# Fitting a minibinder to 3-oxoacyl-ACP reductase

This site on 3-oxoacyl-ACP reductase mixes greasy side chains with charges and hydroxyl groups, many of them on loops. A binder has to cover the oily surfaces while replacing the hydrogen bonds that polar groups lose when water is pushed aside.

Target: MSIQNTVSAIVTGGAGGIGSVISTRLAELGYSVVVADADTAGAERRAAELPTPSEGQVHAAFGGDLTRADVNRGVARAAADIAPIGVLVNAVGISPKDNGAKRSFFDISEEEWDLTMAVNLKSPFLLVKEACQLMAHDGSASIVNLLSITSKLGAGGAADAPFGPHLPSSAAYAASKAALQNLTATLSRELIPQRIRVNGVAPGFVATPMMSSVPDEASRILATQIPLGRFGTASEVTDAIEFLISTKAGYITGTSLDVNGGWLTC

Starting binder, 81 residues: SDEELLAEFEKFLKKMAAALKELKAKDDEDSKMEAKDLEDFMKLFKQMADALKAGDKKGYNKLHYSLMDFFIDGDYNPKNA

Backbone model:
């Protein structure tokens, strides 16, 4: 019992955070995963650790600066060389901080703005552009972009403002994720001729594996504004991605699926 | 009450300090990164408790949202910055 037609998947930002959980899930589902990340050593470690439950599965790493077109071309080619690309997940992202806190609108430099836009918005644009002709065009392929509640809701505000709740994300981050949400919708229409569905997942507040040492009860002190009373998990975000790439989502394209415990409803 | 909440902060800081000690005893890069993030979280978490003790509502709220930022989206990757 072997899979004669292996299918590849790309996960950007796949060495750590939510991306590492996504990479593992796709490998468990039988995809040959390319872990793309600026952290070359981390991508190599992640790819080596991925499970291979299906015959013929091969995982790879691709280290590089994903804000560059040639790096994104390399990632797409590496995946296509393994097998036809069936899934592309854009999970790379940054949210630069000031001593652990979001940066105030007034303190965002042009360099930070440009970097945030390049990583969070240009990088997904470049990868989709380089990969879409190498993806399967039989209706089985799809793209999922990691969005944010800040794609749909204004972030920021002074810490002492008389209104709440304050959303703890910077203006540059929020703008980049809002733009990526619109790009997701636009690309869903542009890629109809290739029969590629394009969707987003908009997480709220999510515990990553790197924060696993924070006790659940401590995080619940922080989760008082979330109707489900807790932060989400990377696995729960990944469950949404798994649904969107599945055949059960065949009539779903151009949407953003909220995974936020009821924090934001629309 | 504020006294009960402060006791919870102290309890959780002790649990995180124990976890941090165990992380620092490991010698792999993932544990070093997790230790750094936990240290940063604990610093702000303690400052939040100090703000509560001092009756500093503005400081408490600012620190609350800074701590929530460790959990927003979950897509932050420091190697991509």

Every structure and binding outcome here is computed, not measured. Each step alters the running best, initially the starting binder.

## Step 1: F41W/Y65I

Does F41W/Y65I gain or lose affinity?

Prediction: It loses affinity. Binder Phe41 packs against target Met211, Val214 and Leu222, and binder Tyr65 against target His166 and Pro168. The variant cannot be placed reliably, so its contacts offer no explanation.

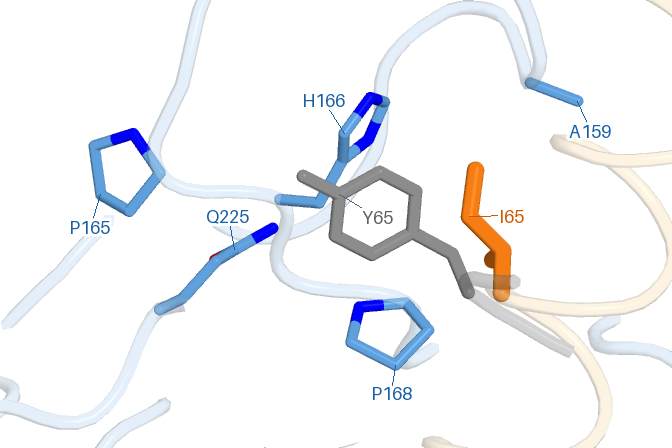
Y65I near target His166 and Pro168, with the old side chain gray, the new orange and the target blue. These views use one predicted model apiece and draw its polar contacts as dashes; the text follows the consensus of the predictions, so the two can differ.

## Step 2: D69S/A81W

How does D69S/A81W alter the interaction?

Prediction: It strengthens it, making this the running best. Binder Ser69 trades aspartate's salt bridge with target Lys97 for hydrogen bonds to the target backbone at Gly100, Lys102 and Pro168. Binder Trp81 reaches target Ala38, Ile94 and Val119, where alanine made little contact. Either change could be responsible.

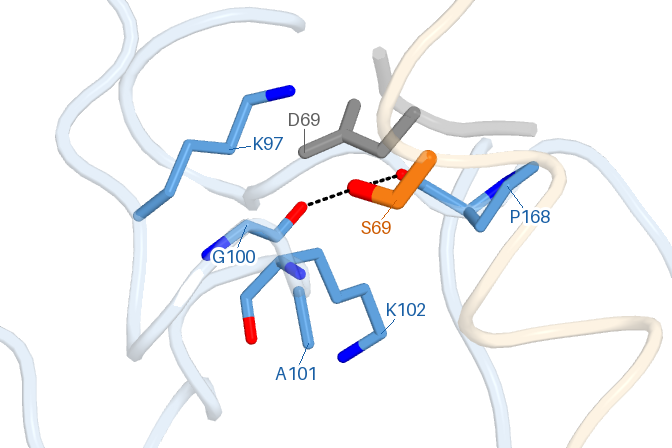
D69S beside target Lys97, Gly100 and Pro168.

## Step 3: E8M/M16R

What does E8M/M16R do to affinity?

Prediction: It lowers it sharply. Binder Met8 gains packing on target Ile221, but binder Arg16 gives up methionine's fit against target Val214 and Pro215. Neighboring first-helix contacts also disappear. A charge may suit this nonpolar patch poorly.

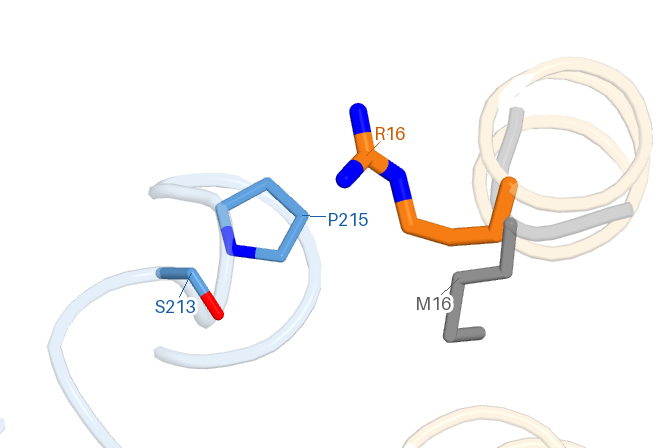
M16R near target Ser213 and Pro215, with the old binder overlaid on the new pose.

## Step 4: E34Q/D73K

Where does E34Q/D73K rank against the running best?

Prediction: Below it. Binder Gln34 loses hydrogen bonds to target Ser212 and Ser213. Binder Lys73 loses those to target Ser95 and Ser169, and sits near the target's Lys97, where like charges may repel.

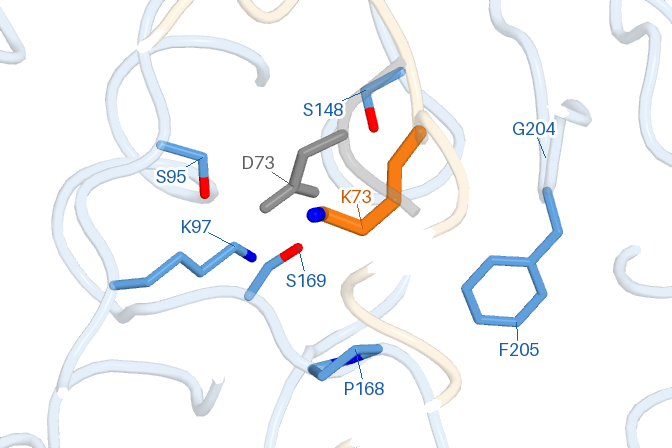
D73K among target Ser95, Lys97 and Ser169.

## Step 5: D40H/F70N

What affinity change is expected for D40H/F70N?

Prediction: A decrease. Binder His40 only grazes the target. On the binder's third helix, Asn70 hydrogen-bonds to the backbone of target Gly100 but loses phenylalanine's packing on target Met211, plausibly a poor exchange.

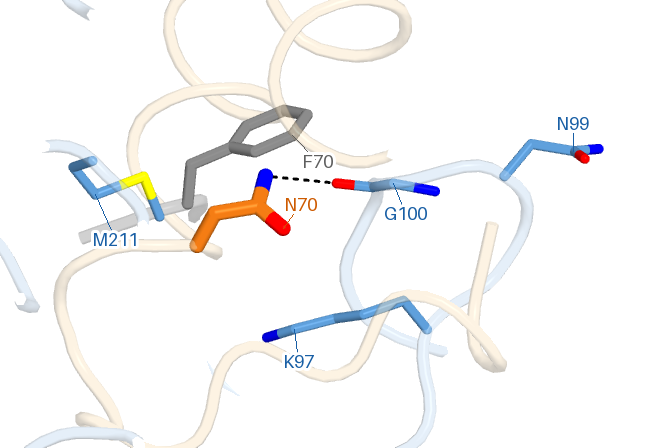
F70N near target Gly100 and Met211.

## Step 6: F71E/I72M

How does F71E/I72M change affinity?

Prediction: It falls steeply. Binder Glu71 hydrogen-bonds to target Thr208 but loses the ring's packing on target Phe205, Val206 and Ala207. Binder Met72 reaches target Ile149 and Thr150, and the pose shifts. Burying a carboxylate among greasy groups may be costly.

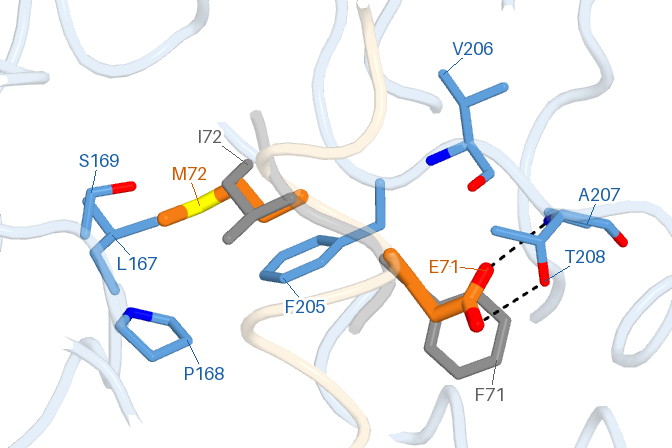
F71E/I72M beside target Pro168, Phe205 and Thr208.

## Step 7: H64M/W81R

Is affinity gained or lost with H64M/W81R?

Prediction: It is lost. Binder Met64 still touches target Leu222 but cannot reproduce histidine's hydrogen bond to its backbone. At the binder's tip, Arg81 finds no lasting contact to replace tryptophan's packing. Both losses could matter.

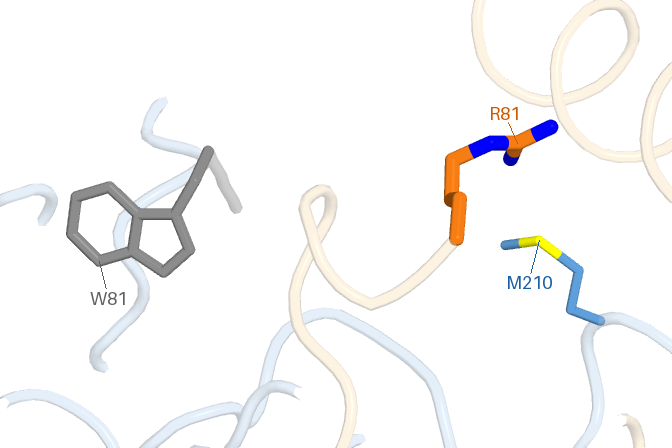
W81R and target Met210, with the old binder overlaid on the new pose.

## Step 8: F71Y/D75E

How does F71Y/D75E affect the interaction?

Prediction: It stays about the same, and the running best stands. Binder Tyr71 retains packing on target Phe205 and Phe231. Binder Glu75 keeps the hydrogen bond to target Tyr173 and the salt bridge with target Lys177. Both changes preserve the original chemistry.

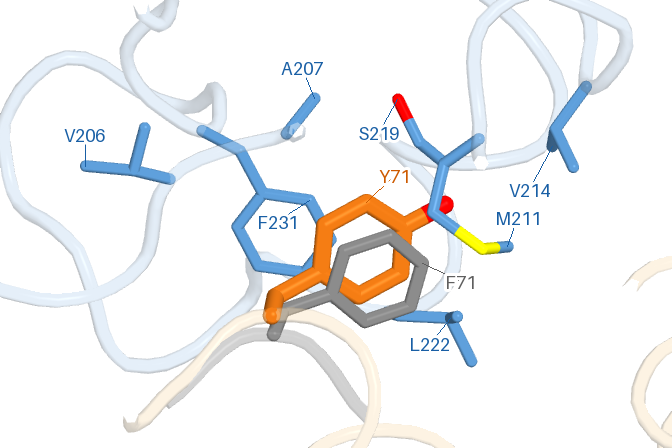
F71Y among target Val206, Ser219 and Phe231.

## Step 9: D40N/N80S

What does D40N/N80S do to affinity?

Prediction: Nothing meaningful, so neither change is kept. Binder Asn40 now rests against target Asn99, and binder Ser80 hydrogen-bonds to target Asp37. These polar contacts may merely repay the cost of displacing water.

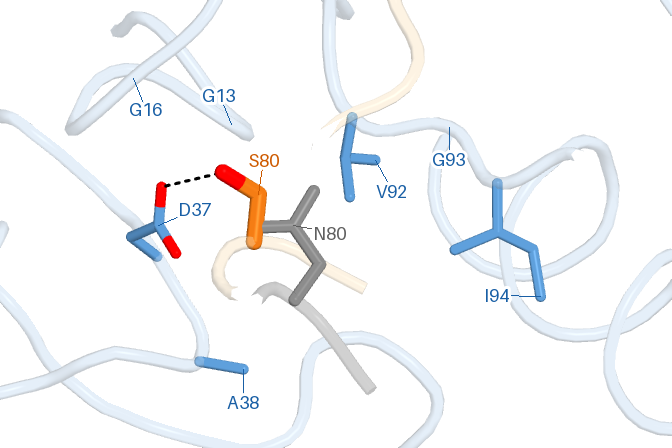
N80S near target Asp37, Ala38 and Ile94.

## Step 10: F71L/D73G

How does F71L/D73G compare with the running best?

Prediction: It ranks lower. Binder Leu71 keeps most of the ring's partners but loses target Ala207. Binder Gly73 makes a backbone hydrogen bond to target Gly204, yet has no side chain to engage target Ser95 and Ser169.

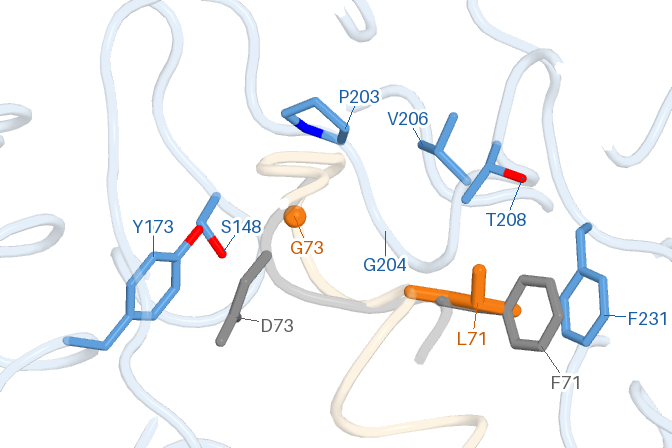
F71L/D73G near target Tyr173, Gly204 and Phe231.

## Step 11: D73S/D75K

What should happen to affinity with D73S/D75K?

Prediction: A large decrease. In the running best, Asp73 hydrogen-bonds to target serines and Asp75 pairs with target Lys177. Lysine at binder position 75 could turn attraction into repulsion, though the variant yields no dependable structure to check.

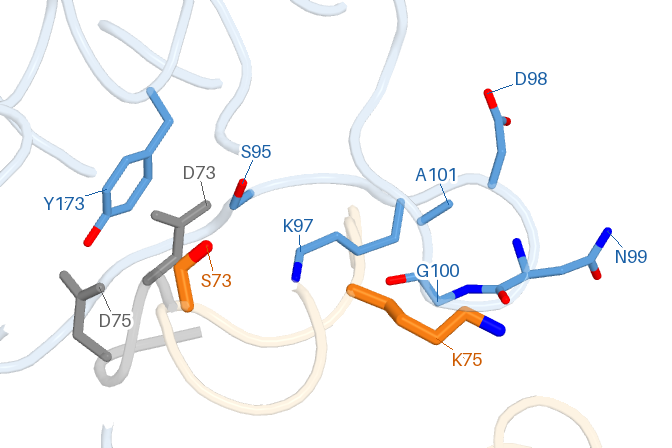
D73S/D75K overlaid on the earlier pose, near target Ser95, Lys97 and Tyr173.

## Step 12: F12A/D37A

How does F12A/D37A change affinity?

Prediction: It rises, and this becomes the running best. Binder Ala37 packs on target Met210, which aspartate only brushed; a methyl group plausibly suits methionine better. Binder Ala12 loses contact with target Pro215 and Ile221, while binder Lys11 and Lys15 settle against target Glu217. The two contributions cannot be separated.

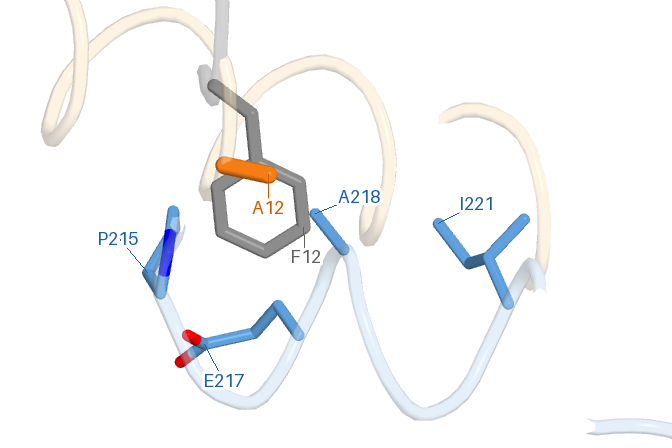
F12A facing target Glu217, Ala218 and Ile221.

## Step 13: M68V/Y76I

Does M68V/Y76I gain or lose affinity?

Prediction: Neither, and the running best stays. Binder Val68 keeps target Phe205 and Leu222 as partners, exchanging Phe231 for Pro168. Binder position 76 moves from target Met210 to Gly93, Ile94 and Ser95. The trades appear to balance.

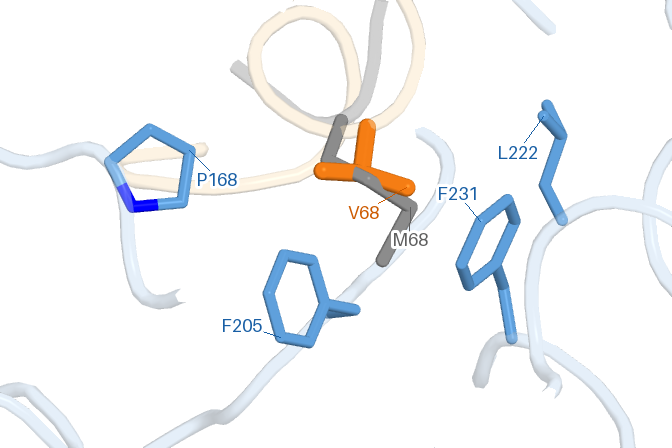
M68V among target Pro168, Phe205 and Leu222.

## Step 14: E34R/D73N

How does E34R/D73N alter the interaction?

Prediction: Hardly at all, so the pair is not carried forward. Binder Arg34 still hydrogen-bonds to target Ser212 and Ser213. Binder Asn73 loses the salt bridge with target Lys97 and redirects its hydrogen bonds to target Ser148 and Tyr173. Hydrogen bonding may matter more than negative charge at both positions.

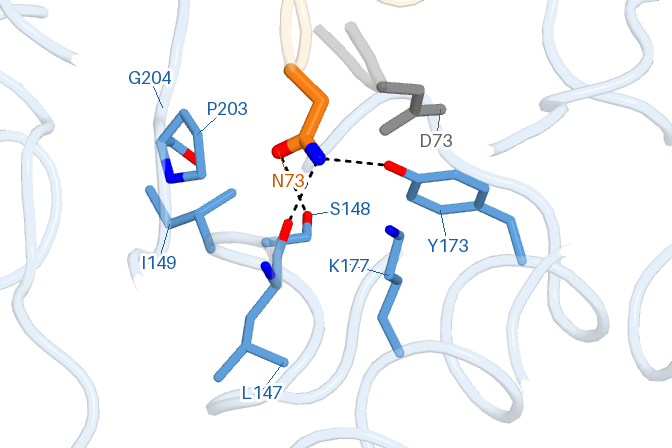
D73N beside target Ser148, Tyr173 and Gly204.

## Step 15: F9M/F71H

What does F9M/F71H do to affinity?

Prediction: It lowers it. Binder Met9 scarcely reaches target Ile221, where phenylalanine packed. Binder His71 keeps most contacts but loses target Val214, and its more polar ring may suit this pocket less well.

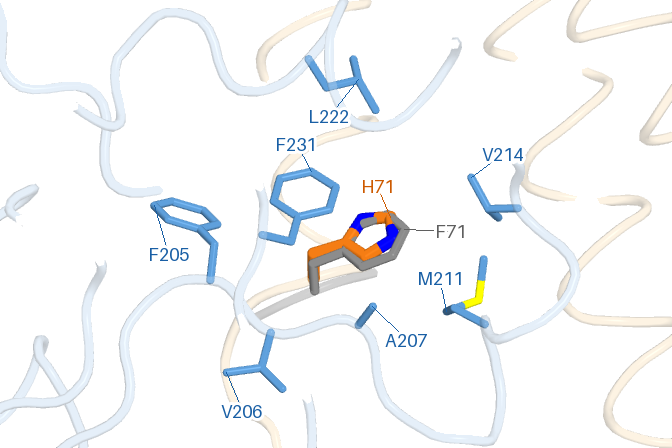
F71H among target Phe205, Val214 and Phe231.

## The resulting design

The overall best combines D69S/A81W with F12A/D37A and is predicted to bind far better than the start.

Final binder: SDEELLAEFEKALKKMAAALKELKAKDDEDSKMEAKALEDFMKLFKQMADALKAGDKKGYNKLHYSLMSFFIDGDYNPKNW

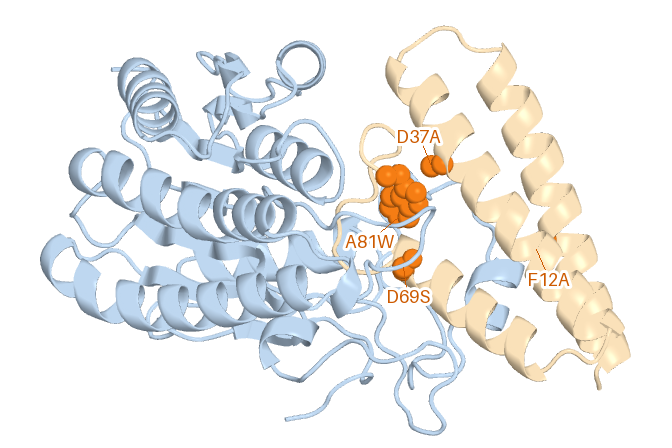
The final complex, with the target pale blue, the binder pale orange and the changed side chains as orange spheres.

## What this target wants

The predictions favor a hydrophobic core, with binder Phe41, Phe70 and Phe71 covering the target's Phe205, Met211 and Leu222 region, and binder Phe9 and Met16 alongside. Binder position 71 accepts phenylalanine or tyrosine, whereas variants carrying leucine, histidine or glutamate fare worse.

Around that core, they favor hydrogen-bonding side chains at binder positions 34, 64 and 73, an acid at 75, serine at 69 and alanines at 12 and 37. Tryptophan is favored at 81, although its modelled partners shift to target Lys97, Asn99 and Gly100 in the final design.

Because the changes come in pairs, each preference is an inference. Together, the predictions argue against lysine at binder positions 73 and 75, near the target's own lysines, and against replacing well-packed hydrophobic side chains with charged or strongly polar ones.